# Design review: a nanobody against antitoxin HipB

Target, antitoxin HipB from Gammaproteobacteria: MVITTAKMLSHVIREFRYQGDLSQTDVAKLSGTTQARISAFENEPERTKLETLFKILAGLELELIVQPRKKSSDTARSIKEPTATYDDDEAW

Starting nanobody (VHH), numbered sequentially along the chain: EVQLVESGGGVVQPGGSLRLSCAASGFTKRVASLYWYRQAAGIERELIASISAYDEAFYVDSVKGRFTISRDNSENTMYLQMNSLRAEDTGLYYCTALLYTLRAGVPASTTEYWGQGTLVTVSS

All structures and binding outcomes here were predicted computationally, and none was measured.

## 1. A108Y

With A108Y included, the binder was predicted to fall far behind the starting design, which served as the first template. In the binder's CDR3, Ala108 had rested against target Glu61 and formed a backbone hydrogen bond to it. The mutant could not be placed reliably on the target, perhaps because so close an approach left no room for an aromatic ring.

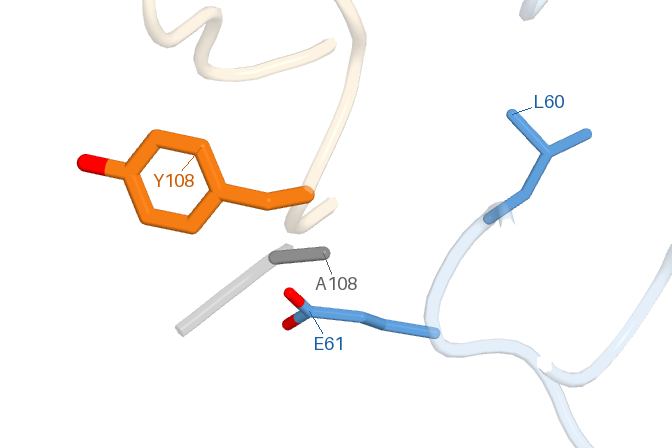
A108Y overlaid on the template's pose, with the old side chain in gray, the new one in orange, and target Leu60 and Glu61 in blue. Dashes in these pictures mark polar contacts in a single prediction; the text counts only contacts that most of the models share.

## 2. Y100Q

When Y100Q was modeled, the complex was greatly destabilized. Tyr100 in CDR3 had packed against target Phe16 and Leu62, with hydrogen bonds from its backbone to target Gln19 and from its side chain to the backbone of target Leu60. The mutant had no dependable pose. Glutamine can form hydrogen bonds, but it probably could not replace the ring on this hydrophobic patch.

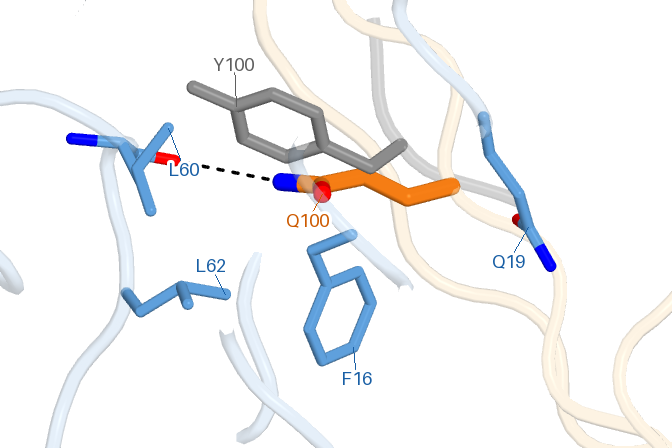
Y100Q beside target Phe16, Gln19, Leu60 and Leu62.

## 3. Y100I

The binder carrying Y100I fell far short of the template in predicted binding, and its position on the target was uncertain. Isoleucine is hydrophobic but lacks tyrosine's flat ring and the hydroxyl that reached target Leu60. Together with Y100Q, this suggested that neither polarity nor hydrophobicity alone was enough, and Tyr100 stayed.

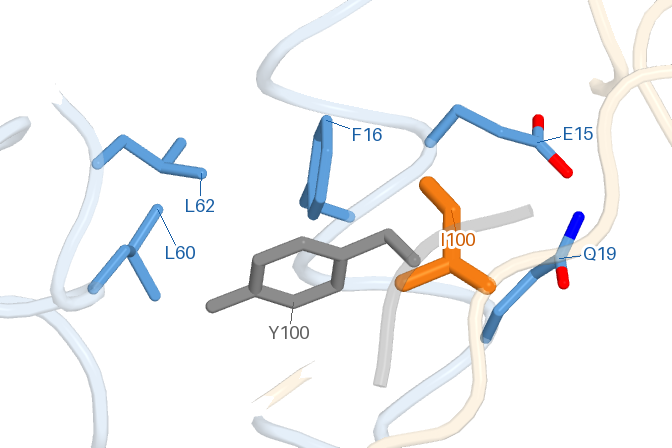
Y100I among target Glu15, Phe16, Gln19, Leu60 and Leu62.

## 4. S50Q

For predicted binding, S50Q was roughly neutral. Ser50 in CDR2 had made no consistent contact, whereas glutamine reached target Met8. Hydrogen bonds also appeared from the backbone of binder Ser33 to target Glu15 and from binder Ser52 to target His11. The added contacts brought no clear advantage, and the mutation was not kept.

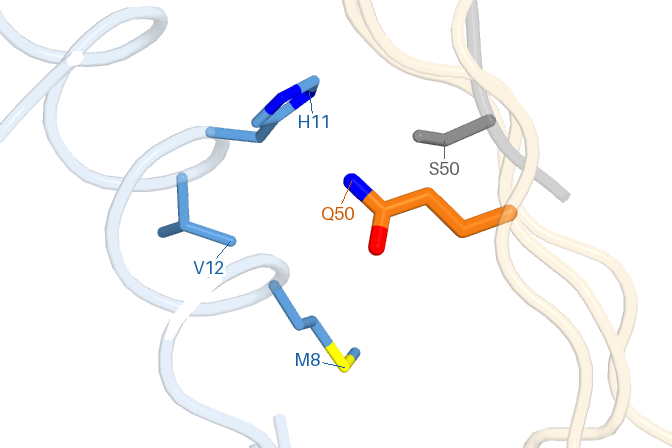
S50Q near target Met8, His11 and Val12.

## 5. S52K

As long as S52K was present, the binder was expected to underperform the template by a wide margin. Ser52 in CDR2 had no persistent target contact to lose, yet the mutant gave no convincing binding geometry. A long, charged side chain may have been hard to accommodate so near the target's helix.

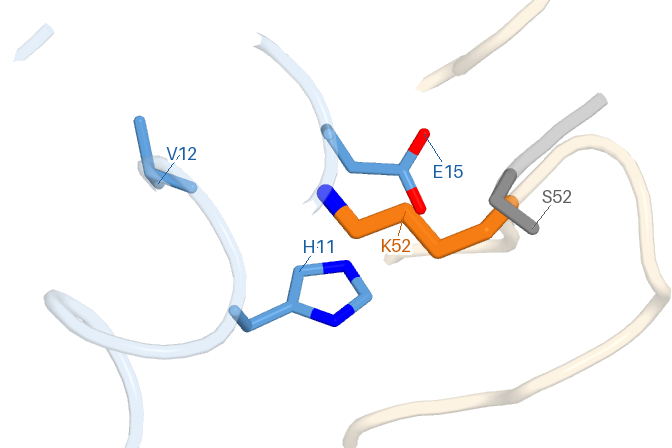
S52K superimposed on the template's pose, with target His11, Val12 and Glu15.

## 6. Y35I

Modeling Y35I gave a much less stable complex. Tyr35 in CDR1 had lain against target Met1, and no reliable arrangement emerged without it. Aromatic rings pair well with methionine, and the shorter, branched isoleucine probably could not supply the same surface.

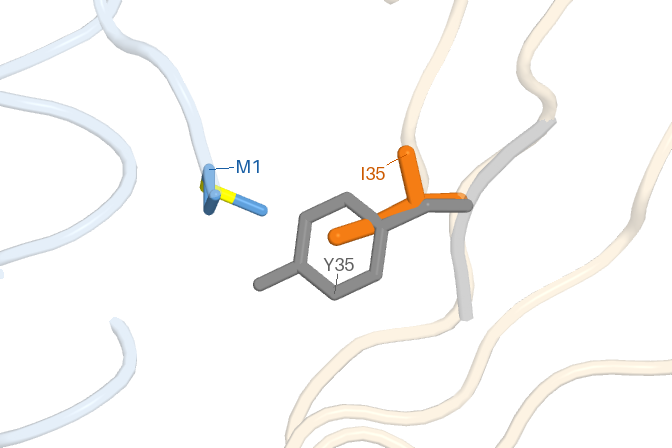
Y35I laid onto the template's pose next to target Met1.

## 7. S33Y

The mutant carrying S33Y was predicted to bind far more weakly than the template. Ser33 in CDR1 had sat against target Glu15 and hydrogen-bonded to it, while the mutant's pose was unresolved. Tyrosine also has a hydroxyl, but holds it much farther from the backbone, on a ring that was likely too large for this site.

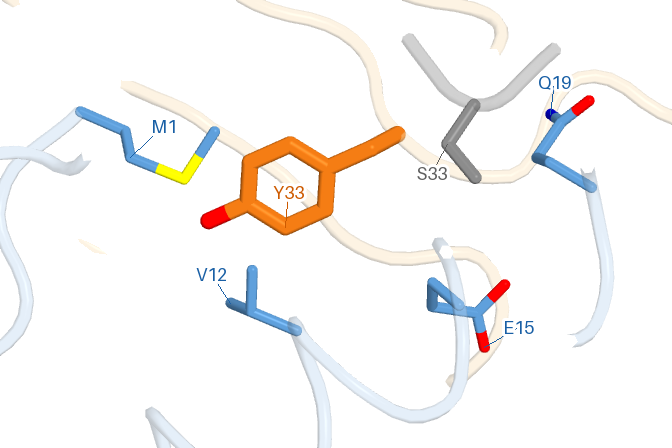
S33Y with target Met1, Val12, Glu15 and Gln19.

## 8. L99I

For computed binding, L99I was beneficial, and this mutant became the template. Both leucine and isoleucine at this CDR3 position only grazed target Gln19. The binder shifted, however, gaining a backbone hydrogen bond from its Ser33 to target Glu15 and a salt bridge from its framework Glu44 to target Lys70. The benefit was probably indirect, with the β-branched side chain influencing the shape of the loop.

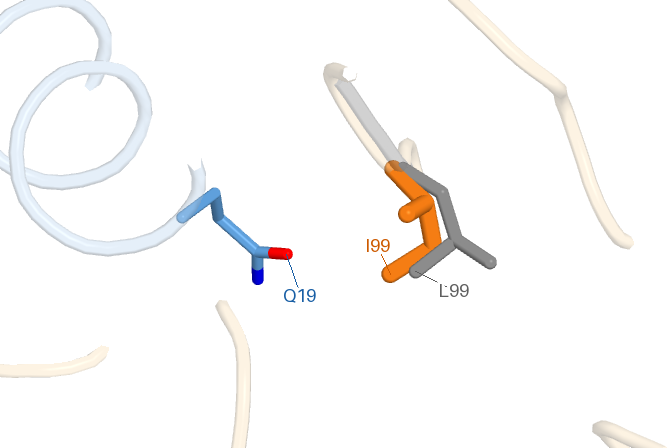
L99I beside target Gln19.

## 9. A53I

With A53I added, the binder was predicted to underperform the new template. Ala53 in CDR2 had only brushed target Glu15. Isoleucine packed against target Glu15 and Tyr18 and made a backbone hydrogen bond to that glutamate, but the pose moved and binder Ser33 lost its own backbone bond to it. On this template, the rearrangement apparently cost more than the packing returned, and the mutation was not retained.

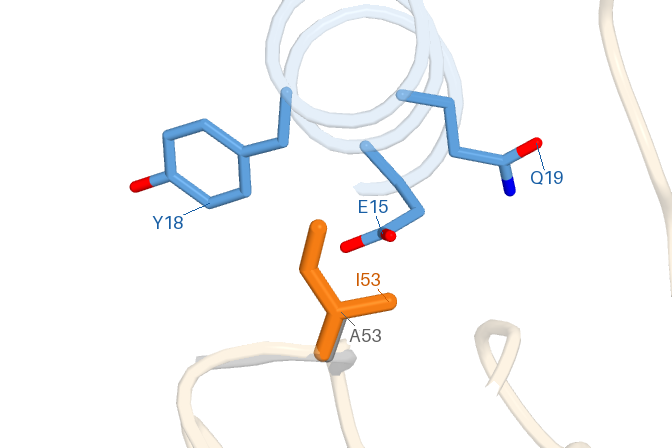
A53I with target Glu15, Tyr18 and Gln19, the template overlaid on the mutant's pose.

## 10. K29I

When K29I was modeled, the complex was severely destabilized. Lys29 in CDR1 had formed a salt bridge with target Asp21, and the mutant could not be positioned with confidence. A branched hydrocarbon was plausibly a poor substitute for a flexible, polar side chain at this part of the target.

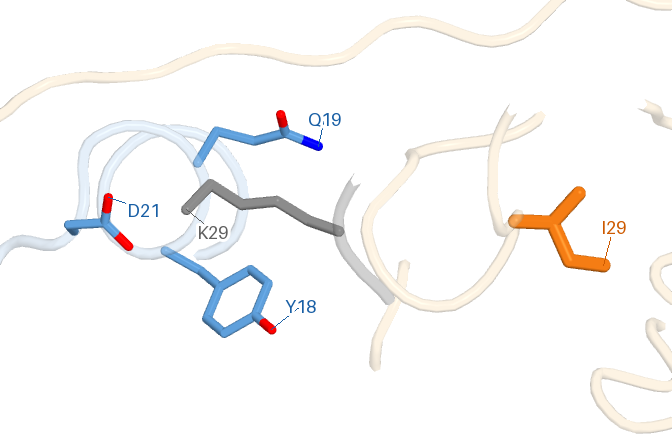
K29I placed on the template's pose near target Tyr18, Gln19 and Asp21.

## 11. A32P

The binder carrying A32P outperformed the template in predicted binding and replaced it, bringing L99I along. Like alanine, proline at this CDR1 position made only glancing contact with target Glu15 and Gln19. Packing was lost between binder Glu44, Leu98 and Thr110 and target Lys70, Met1 and Phe16, respectively, so the contacts did not explain the gain. Proline restricts the backbone and may have held CDR1 in a favorable shape.

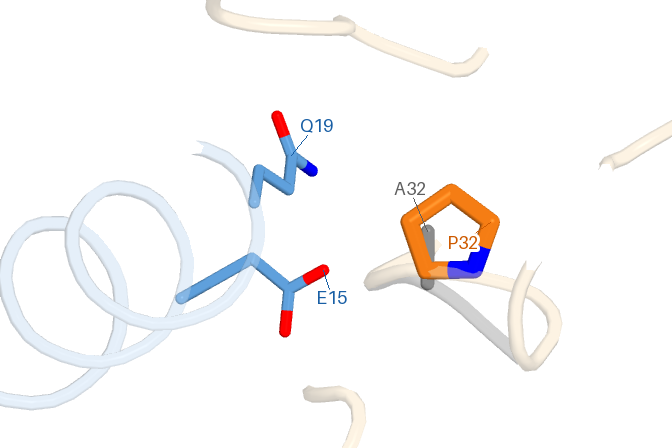
A32P next to target Glu15 and Gln19.

## 12. A108L

For predicted binding, A108L was highly detrimental. Binder Ala108 had still been nestled against target Glu61, with its backbone hydrogen bond intact, and leucine yielded no trustworthy pose. An aliphatic and an aromatic replacement had now fared alike, pointing to size as the likely problem.

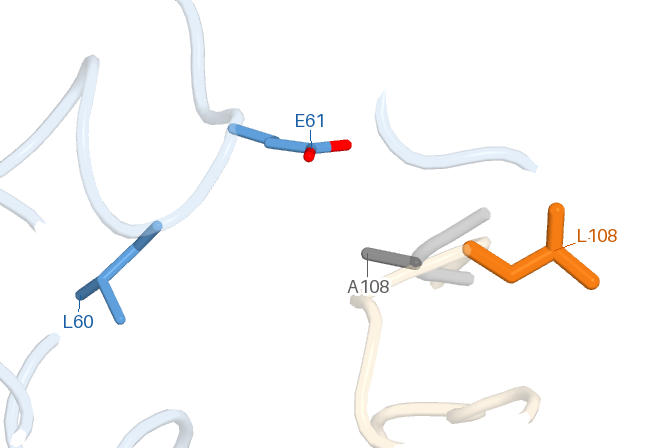
A108L overlaid on the template's pose beside target Leu60 and Glu61.

## 13. K29Q

With K29Q included, the binder was expected to track the template closely. In this template, binder Lys29 had packed against target Tyr18, hydrogen-bonded to the backbones of target Tyr18 and Gln19, and paired with target Asp21. Glutamine kept only the packing, and binder Glu56 lost its packing against target Lys7.

Gains in CDR2 may have compensated: Ser52 hydrogen-bonded to target His11, Ala53 met target Glu15, and Tyr54 bonded to the backbone of target Arg14. The salt bridge thus seemed dispensable here, although the template kept its lysine.

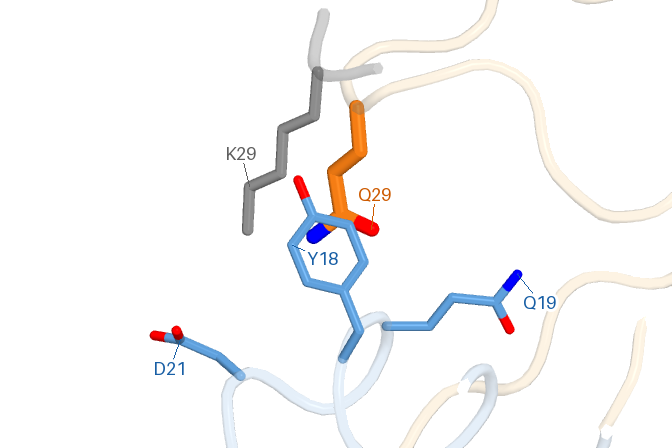
K29Q with target Tyr18, Gln19 and Asp21.

## 14. A53K

Modeling A53K destabilized the complex. Where binder Ala53 had skimmed target Glu15, lysine scarcely reached target Tyr18, and the pose changed. Binder Ser33, Leu47 and Tyr54 gained packing against target Glu15, Met8 and Tyr18, respectively. However, binder Arg30 lost its packing with target Tyr18, as did binder Ser52 and Tyr54 with target His11. The lysine formed no salt bridge and seemed to disturb its neighbors while adding little itself.

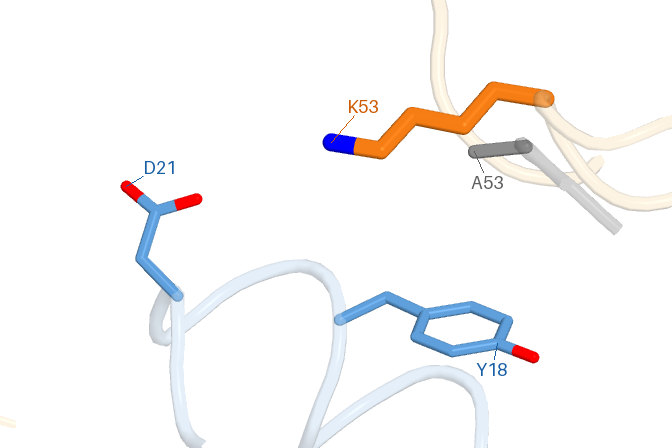
A53K near target Tyr18 and Asp21, the template superimposed on the mutant's pose.

## 15. L102F

The mutant carrying L102F lagged far behind the template in computed binding. Leu102 in CDR3 had leaned on target Glu61, whereas phenylalanine lay against target Phe16, Gln19 and Gly20 in an altered pose. Binder Arg30 gained a hydrogen bond to target Tyr18, and binder Ser33 and Leu47 gained packing. Meanwhile, CDR2 lost the packing of Ser52 and Tyr54 against target His11 and of Glu56 against target Lys7. Seating the larger ring may have loosened CDR2's hold on the helix.

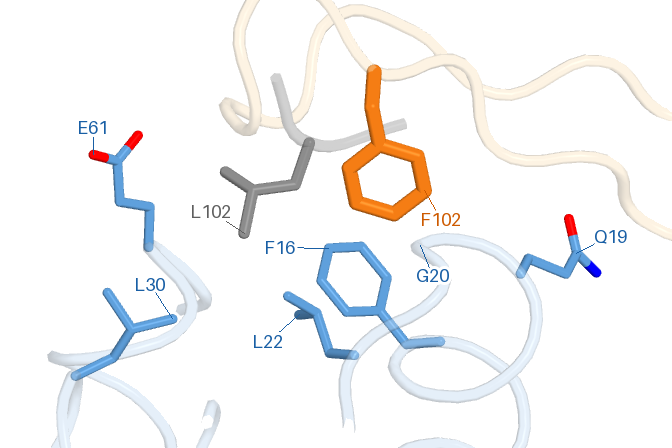
L102F among target Phe16, Gln19, Gly20, Leu22, Leu30 and Glu61.

## 16. I99Q

For modeled binding, I99Q was detrimental. Glutamine, like binder Ile99, made only marginal contact with target Gln19. Framework Glu44 and Leu47 gained packing against target Lys70 and Met8, while binder Tyr54 and Glu56 lost theirs against target His11 and Lys7. Isoleucine had now bettered both leucine and glutamine with the same slight contact, consistent with a role for β-branching in shaping CDR3.

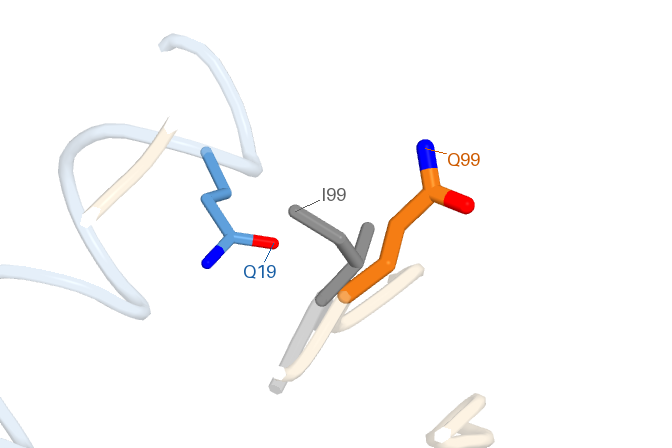
I99Q next to target Gln19.

## 17. K29I

With K29I introduced on the template that now held Pro32, the binder was predicted to underperform. Isoleucine made no stable target contact, giving up all of lysine's interactions with target Tyr18, Gln19 and Asp21. Binder Tyr54 moved its packing from target His11 to Tyr18, binder Leu98 regained target Met1, and binder Glu56 no longer packed against target Lys7. Since glutamine had been tolerated, the position appeared to need reach and polarity more than charge.

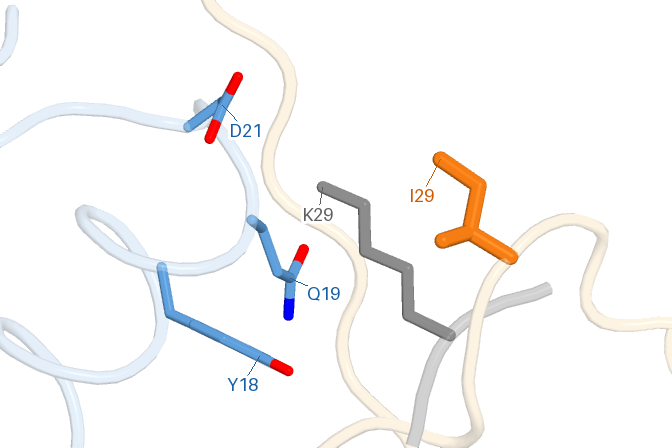
K29I beside target Tyr18, Gln19 and Asp21.

## 18. A53I

When A53I was modeled on the Pro32 template, the complex was stabilized, and the mutation was kept. Isoleucine again replaced alanine's faint contact with packing against target Glu15 and Tyr18, but this time the pose held and binder Ser33 kept its backbone hydrogen bond. New hydrogen bonds joined the backbone of binder Arg30 to target Tyr18, binder Ser52 to target His11, and binder Tyr54 to the backbone of target Arg14. One from binder Glu56 to target His11 was lost.

Only A32P distinguished this mutant from mutant 9, so the predicted benefit depended on the proline, possibly because a stiffer CDR1 could accommodate the larger side chain.

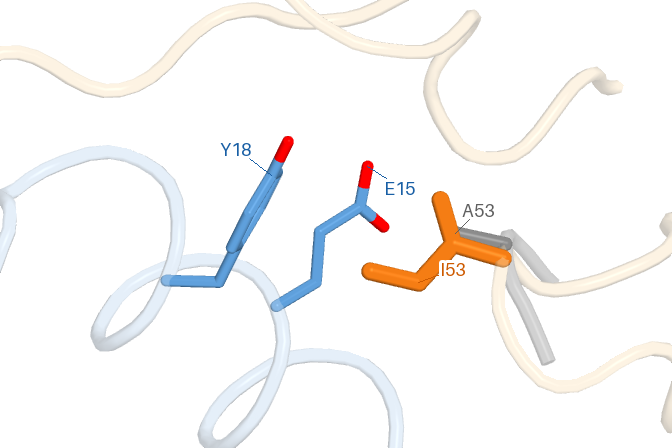
A53I with target Glu15 and Tyr18.

## The best design and what the predictions favor

The best design combined A32P, A53I and L99I. It was predicted to bind far better than the start, and its interface was modeled with confidence.

Final sequence: EVQLVESGGGVVQPGGSLRLSCAASGFTKRVPSLYWYRQAAGIERELIASISIYDEAFYVDSVKGRFTISRDNSENTMYLQMNSLRAEDTGLYYCTALIYTLRAGVPASTTEYWGQGTLVTVSS

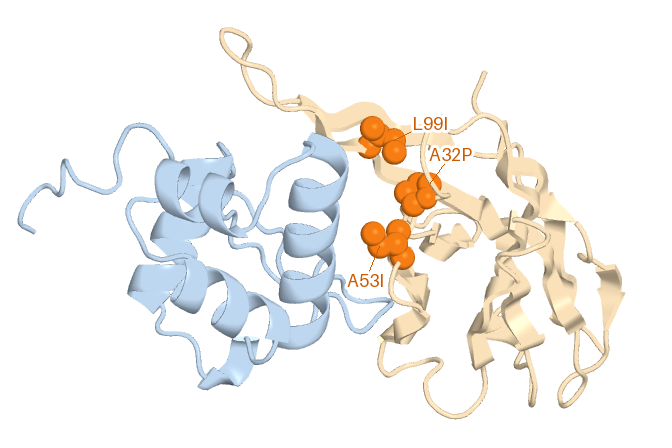
The whole final complex, with HipB in pale blue, the nanobody in pale orange, and the side chains changed by A32P, A53I and L99I as orange spheres.

In CDR3, the predictions favored Tyr100, with its ring on target Phe16 and its hydroxyl at the backbone of target Leu60, and a small Ala108 against target Glu61. Binder Leu98 covered target Met1 and Phe16. In CDR1, they favored aromatic Tyr35 on target Met1, a small hydrogen-bonding Ser33 at target Glu15, and a long polar side chain, lysine or glutamine, at position 29 beside target Tyr18. Binder Pro32 and Ile99 helped with little direct contact, probably through loop shape.

In CDR2, they favored a small Ser52 at target His11 and, provided Pro32 was present, hydrophobic Ile53 against target Glu15 and Tyr18. Binder Tyr54, Glu56 and Phe58 lined the target helix from Lys7 to Arg14, though none was tested by mutation.

The predictions argued against bulky replacements at binder positions 33, 52 and 108, loss of either Tyr35 or Tyr100, isoleucine at 29, lysine at 53, glutamine at 99 and phenylalanine at 102. Extra contacts at a mutated residue were a poor guide unless the rest of the interface held.